A tryptophan on a loop, with glutamates nearby, marks this site on the mycothiol-dependent maleylpyruvate isomerase metal-binding domain-containing protein. A 77-residue minibinder is modelled against it, and each variant is compared with the parent, the best design so far. Every structure and outcome here comes from computation, with nothing measured at the bench.

Target: MSDTHTATTAPAPVRSTPADTVTGMVEHVLALASTWTRWDGEPAHVDGRVYTPHKAVRRVADHLVDHLAEMEARLAGRPTQPDHWHASATTTDADRAPFTPDDLDEARSRLTRLARIWADRLDALTPLQLDDSPGEGWSFRELAGHLGESVYYADAVGDLS

Starting binder: MTYVEQFKKLKTYEEKLEFAKRVLREVEEKIEKTENPEEKARLKLIARHIRKIVEYMEQAEDQSGQKSFIAILEELD

Computed backbone of the complex, before any changes:
């Protein structure tokens, strides 16, 4: 005498790991970068700033390297060193260079290897380590989310197909 | 006008940075006035995230956090 069909239960959301967020970001960046050998040399203007294929690759790599240094210091129980970023806002002559097939090949190699390091380190964290928040700082889960937002730099250049 | 509406009208990095700093100050003032412990804790987490976004913007002109900032503003609106 109960209902023959219970109310439909929404499926549980598919779990997205912090590692997937970082590898997904790099996959997105490299998909766009594959179109940048067609770049005509005219910088993109987004939010009052200038972006180029080389600058986008550099900014993404900088985020991966600098925050990796942050994560490793915290796991070692050491205070992080202040970031002395001064090149992120600057667009250099090197940033304005053509984006060649060799540049794309180097970007693929470097970003793929950095994404692998991040994925392995994040996947090795316990849930407690992943969600531990040091005072005013971000947890590693939040930090991975921040890295995922680095797609911004590639999106600023966009799909040049 | 909501925080989201105000933010979406801004066009430059400098405007967006100054807006984020203003929102941070307003949230910090609200934390001081809030007596409910759960609401106070919620506002402290929001302020922590805004502070980090502002720090990255100032140090590196990092604009990559705009989607997460809009999500924070939606929680405040």
């Amino acid at each position: 005498m109960s209902d023959t069909h219970t109310a439909t239960t929404a499926p549980a959301p598919v779990r997205s790991t912090p590692a997937d967020t970082v590898t997904g970001m790099v996959e997105h960046v490299l998909a766009l970068a594959s179109t940048w050998t067609r770049w005509d040399g005219e910088p993109a203007h987004v939010d009052g700033r200038v972006y180029t294929p080389h600058k986008a690759v550099r900014r993404v790599a900088d985020h991966l390297v600098d925050h990796l240094a942050e994560m490793e210091a915290r796991l070692a129980g050491r205070p992080t060193q202040p970031d002395h970023w001064h090149a992120s806002a600057t667009t250099t002559d090197a940033d304005r260079a053509p984006f060649t097939p060799d540049d794309l090949d180097e970007a693929r190699s470097r970003l793929t290897r950095l994404a692998r390091i991040w994925a392995d380190r994040l996947d090795a964290l316990t849930p407690l380590q992943l969600d531990d928040s040091p005072g005013e700082g971000w947890s590693f889960r939040e930090l991975a989310g921040h890295l995922g937002e680095s797609v911004y730099y590639a999106d600023a250049v966009g799909d040049l197909s | 006008m909501t925080y989201v509406e105000q933010f979406k009208k801004l066009k430059t990095y400098e405007e967006k940075l100054e807006f984020a700093k203003r929102v941070l100050r307003e949230v910090e003032e609200k934390i001081e006035k809030t007596e409910n412990p759960e609401e106070k804790a919620r506002l402290k987490l929001i302020a922590r995230h805004i502070r980090k976004i502002v720090e990255y913007m100032e140090q590196a002109e990092d604009q990559s956090g705009q989607k997460s900032f809009i999500a924070i503003l939606e929680e405040l609106d």

Edits always refer to the binder.

## Positions 14, 60 and 63

The first variant combines E14T, A60I and Q63E. In the parent, Glu14 pairs with target Arg49, Ala60 rests on target Trp85, and Gln63 lies against target Asp47 and hydrogen-bonds to target Tyr152. Briefly, what do these edits do to predicted binding? They impair it.

No reliable pose emerges. Removing a salt bridge and placing an acid near Asp47 could both hurt, but neither is tested alone.

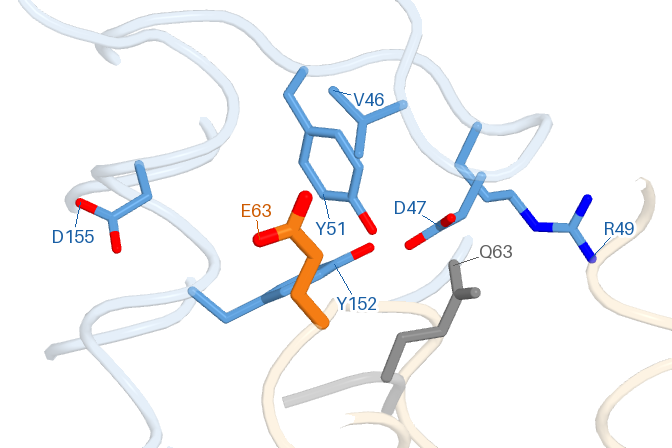
Q63E overlaid on the parent's pose near target Asp47 and Tyr152, with the old side chain gray, the new one orange and target residues blue. Only one of the repeated predictions is pictured each time, with dashes for its possible hydrogen bonds; the text goes by what most predictions agree on, which may be fewer bonds.

## Positions 14, 48 and 62

E14R, R48Q and D62E come together. Besides the Glu14 salt bridge, they affect Arg48, which pairs with target Glu142, and Asp62, which hydrogen-bonds to target His63 and Tyr153. Is this variant expected to keep, gain or lose binding? It is likely to lose binding.

Its placement is uncertain. Arg14 would face another arginine and Gln48 has no charge to offer, though the blame cannot be divided.

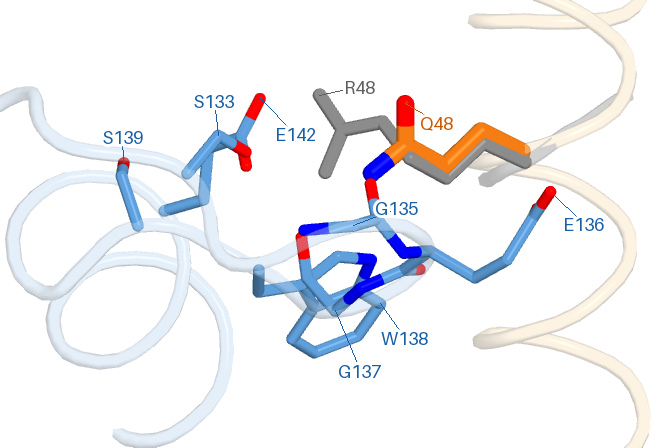
R48Q overlaid on the parent's pose beside target Ser133, Glu136 and Glu142.

## Position 52

K52R changes a lysine that lies against target Trp138. Is predicted binding gained or reduced? Neither; it is about the same.

Arg52 keeps the tryptophan contact and forms a salt bridge with target Glu70, while binder His49 and Ile53 also reach Trp138. Either long, basic side chain seems to fit, and the added contacts bring no clear benefit. The parent keeps its lysine.

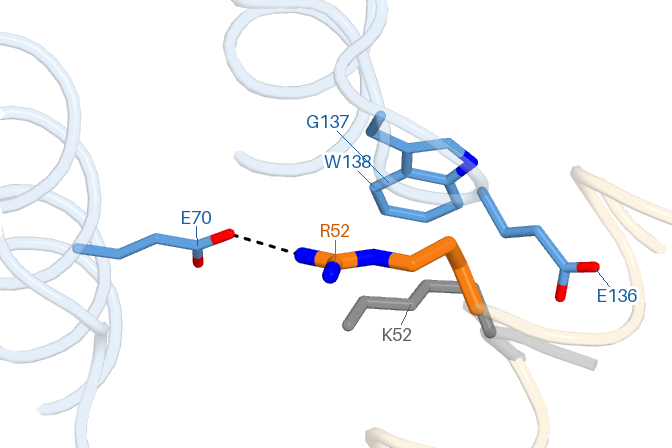
K52R with target Glu70 and Trp138.

## Position 48

R48L replaces the arginine that pairs with target Glu142 and hydrogen-bonds to target Ser133 and the Gly137 backbone. Does it leave predicted affinity intact? No, affinity drops.

The binder has no dependable pose. Leucine's side chain offers neither charge nor hydrogen bonds, and this acidic patch probably calls for both.

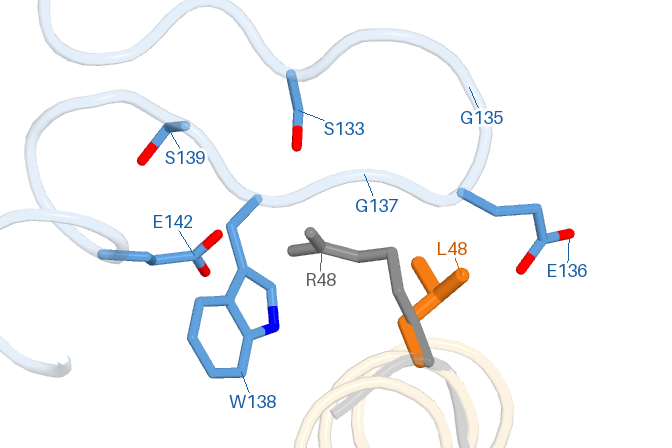
R48L overlaid on the parent's pose near target Ser133, Gly137 and Glu142.

## Positions 11, 13 and 14

K11L, Y13Q and E14L alter the start of the binder's second helix and the loop before it. Lys11 only grazes target Asp47 and Gly48. Tyr13 bonds backbone to backbone with Asp47 and leans on target Arg49, the partner of Glu14. What happens to predicted binding? It weakens.

No convincing pose is found. The group may leave Arg49 without both its aromatic neighbour and its opposite charge.

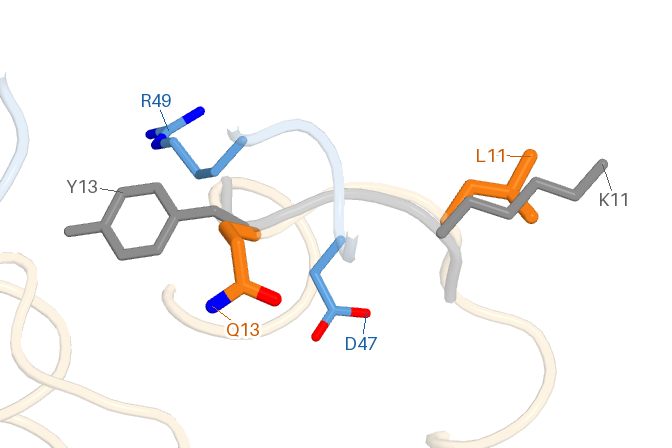
Y13Q and K11L overlaid on the parent's pose by target Asp47 and Arg49.

## Positions 13, 52 and 66

Y13E, K52F and Q66M replace the tyrosine on target Arg49, the lysine on target Trp138 and a glutamine hydrogen-bonded to target Asp47. Should we expect binding to hold, rise or fall? It is likely to fall.

The complex is too uncertain to read. Glu13 could repel Asp47 and Met66 cannot donate the old hydrogen bond, but any of the edits might be responsible.

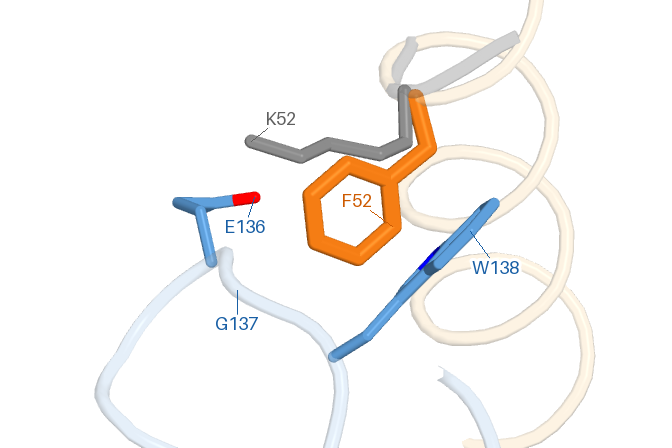
K52F overlaid on the parent's pose near target Glu136 and Trp138.

## Position 67

K67P changes a lysine in the binder's fourth helix that hardly meets target Glu149. Is computed binding gained or reduced? Reduced.

No trustworthy pose results. Proline lacks a backbone NH and restricts the chain, so it may disturb neighbouring Ser68, which hydrogen-bonds to Glu149.

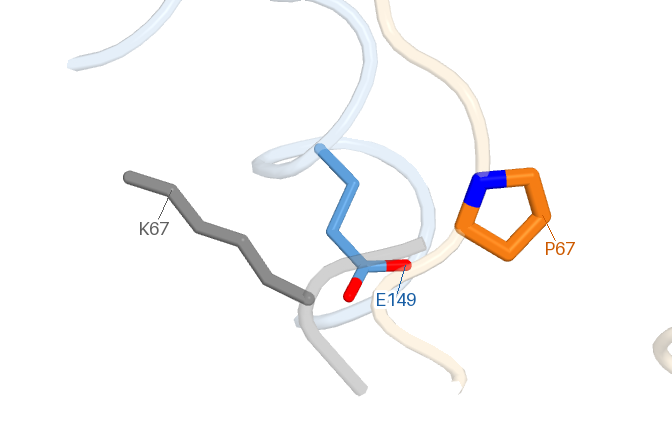
K67P overlaid on the parent's pose next to target Glu149.

## Position 60

A60L enlarges the alanine that touches target Trp85 and bonds through its backbone to target Ser88. Does predicted affinity stay where it was? No, it actually increases.

Leu60 trades those contacts for packing against target Asp83, and binder Lys16 settles against target Asp47. A small shift in fit may explain the gain, though the contacts leave this open. The variant becomes the parent.

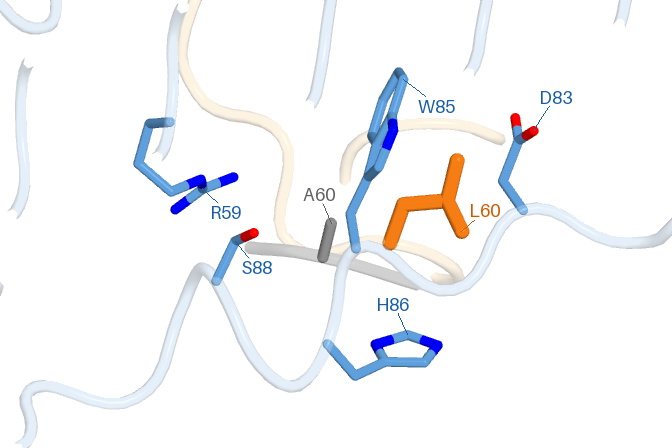
A60L among target Asp83, Trp85 and Ser88.

## Position 14

E14W swaps the glutamate paired with target Arg49 for a large aromatic. In brief, how does predicted binding respond? It is severely impaired.

The binder cannot be placed with confidence. Tryptophan can stack on arginine, but here it apparently cannot stand in for the salt bridge. Every variant lacking Glu14 has fared worse, and this one isolates the position.

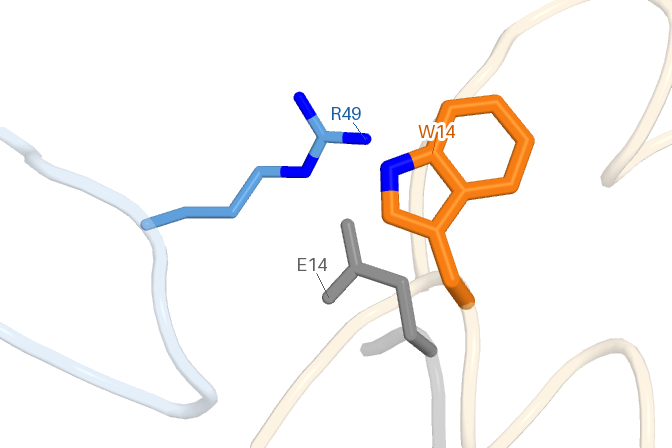
E14W with target Arg49.

## Position 64

S64F replaces a small loop residue tucked against target Glu149 and Tyr153. Is the variant expected to keep, gain or lose binding? It is likely to lose binding.

Phe64 makes no lasting contact. Binder Glu61 leaves target Arg49 for target His63 and Trp85, while Leu60 and Asp62 lose contacts. The ring probably does not fit the serine's space and displaces the loop.

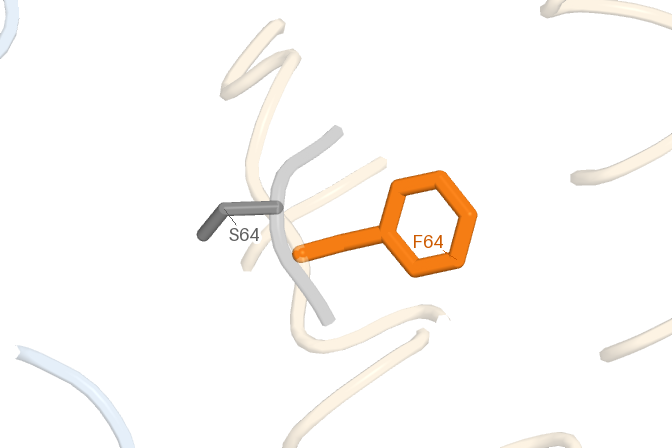
S64F, with the parent binder overlaid on the new pose.

## Position 63

Q63F replaces a glutamine that, in the current parent, hydrogen-bonds to target Tyr51 and lies against target Tyr152. Is predicted binding gained or reduced? Gained.

Phe63 itself only brushes target Asp47 and Tyr152, but its neighbours rearrange. Leu60 moves from target Asp83 to target His63, which Asp62 releases. Glu61 exchanges its salt bridge with target Arg49 for a backbone hydrogen bond and packs against target His86. The benefit thus seems indirect, arising from the loop's shape. Phe63 is carried forward.

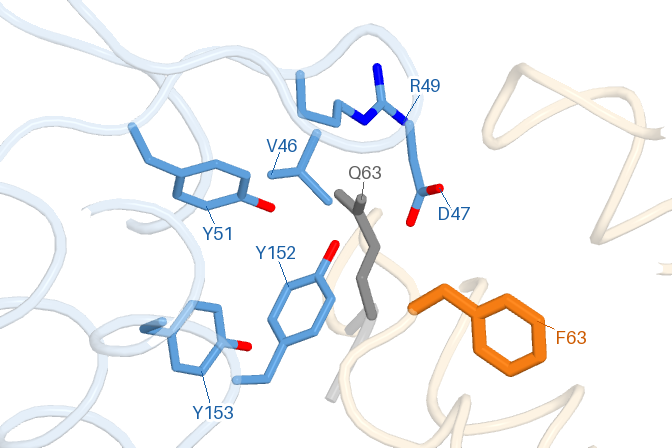
Q63F near target Asp47, Tyr51 and Tyr152.

## Glycine at position 61

E61G removes a side chain that hydrogen-bonds to target His86 and rests against it and target Ala89. Is modelled affinity left intact? No, it drops.

Gly61 keeps only the backbone bond to target Arg49, and Leu60 loses a backbone bond to target Arg59. Lost side-chain contacts and a floppier loop are both plausible causes.

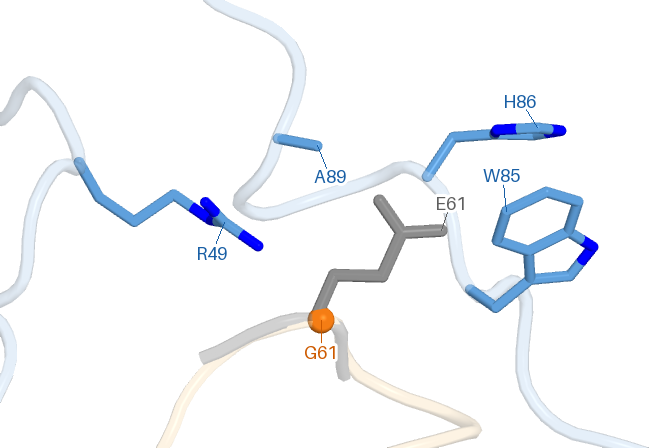
E61G with target Arg49, His86 and Ala89.

## Tyrosine at position 61

E61Y puts a ring in place of the same glutamate beside target His86 and Ala89. And predicted binding? It suffers greatly.

Tyr61 retains the backbone bond and packs on target Arg49 and Ala89, but misses His86. Glycine and tyrosine both give up that histidine and the negative charge, suggesting that filling space is not enough here.

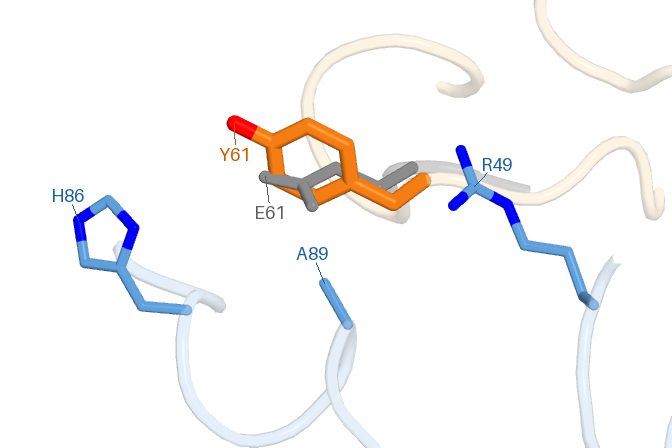
E61Y with target Arg49, His86 and Ala89.

## Positions 60, 63 and 66

L60I, F63L and Q66R change the leucine on target His63 and Trp85, the lightly touching phenylalanine, and the glutamine bonded to target Asp47. Is binding expected to hold, rise or fall? It is likely to fall sharply.

No credible pose remains. Even modest hydrophobic swaps might reshape the loop, but their effect cannot be separated from that of Arg66.

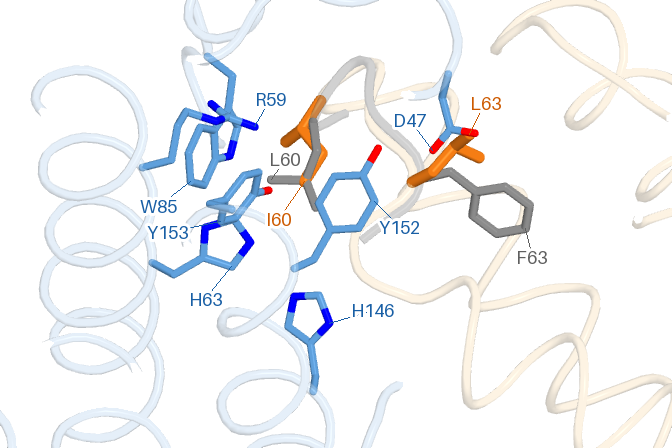
L60I and F63L near target His63, Trp85 and Tyr152.

## Positions 59, 60 and 65

Q59R, L60A and G65Q arrive together. Gln59 skims target Asp83, Trp85 and His86, Leu60 lies on target His63 and Trp85, and Gly65 scarcely reaches target Glu149. Is predicted binding gained or reduced? Gained.

Binder Arg59 forms a salt bridge with Asp83, and Ala60 keeps Trp85 and the backbone bond to target Arg59. Gln65 hydrogen-bonds to target His146 and packs on Glu149, which the backbone of binder Lys67 now bonds to as well. The new polar contacts may outweigh losing leucine, though no edit earns the credit alone. This becomes the parent.

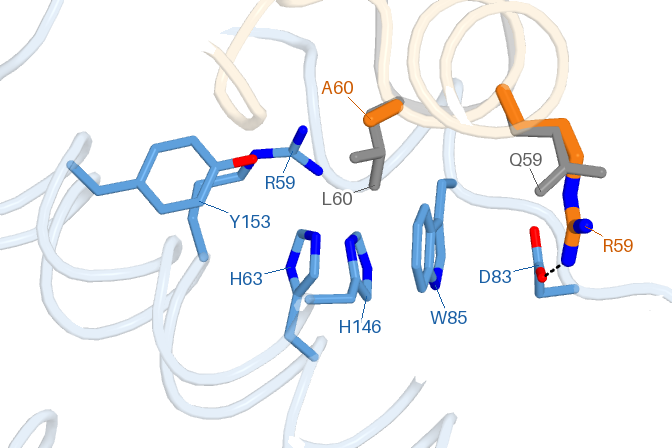
L60A and Q59R with target Arg59, Asp83 and Trp85.

## Positions 59, 60 and 68

R59K, A60M and S68Q replace the arginine paired with target Asp83, the alanine on target Trp85 and the serine hydrogen-bonded to target Glu149. Does predicted affinity remain intact? No, it drops steeply.

Lys59 keeps the salt bridge. Met60 adds target His63 but loses the backbone bond to target Arg59. Gln68 reaches the backbone of target Gly145 and keeps its own backbone bond to Glu149, but loses the serine's side-chain bond. Those losses may matter, yet they do not clearly explain so large a fall.

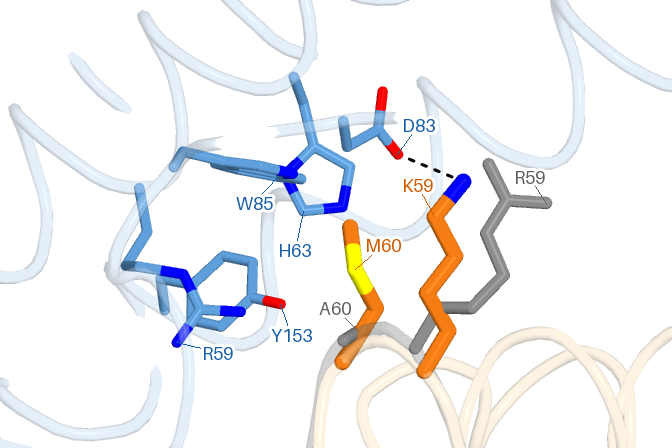
A60M and R59K near target His63, Asp83 and Trp85.

## What the target wants

The best design carries Q59R, Q63F and G65Q, with position 60 back at alanine. It is predicted to bind far better than the starting binder, with a confidently modelled interface.

Final binder: MTYVEQFKKLKTYEEKLEFAKRVLREVEEKIEKTENPEEKARLKLIARHIRKIVEYMERAEDFSQQKSFIAILEELD

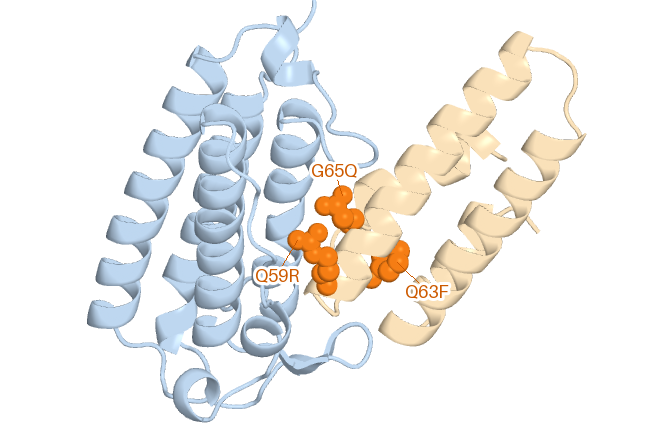
The final complex, with the target pale blue, the binder pale orange and side chains that differ from the start as orange spheres.

The predictions favor matched charges: binder Glu14 against target Arg49, and binder Arg48 against target Glu142. Around target Trp138, lysine or arginine serves at position 52, alongside binder Tyr56, which is never varied.

In the binder's loop, they favor glutamate at 61 by target His86, a small serine at 64 and phenylalanine at 63, apparently for shape. Arginine at 59 toward target Asp83 and glutamine at 65 toward target His146 are supported as a set with Ala60, although leucine at 60 helps in the earlier setting. Binder residues 66 to 68 supply backbone hydrogen bonds to target Glu149.

The predictions argue against hydrophobic replacements at 14 and 48, a bulky ring at 64, glycine or tyrosine at 61, and proline at 67.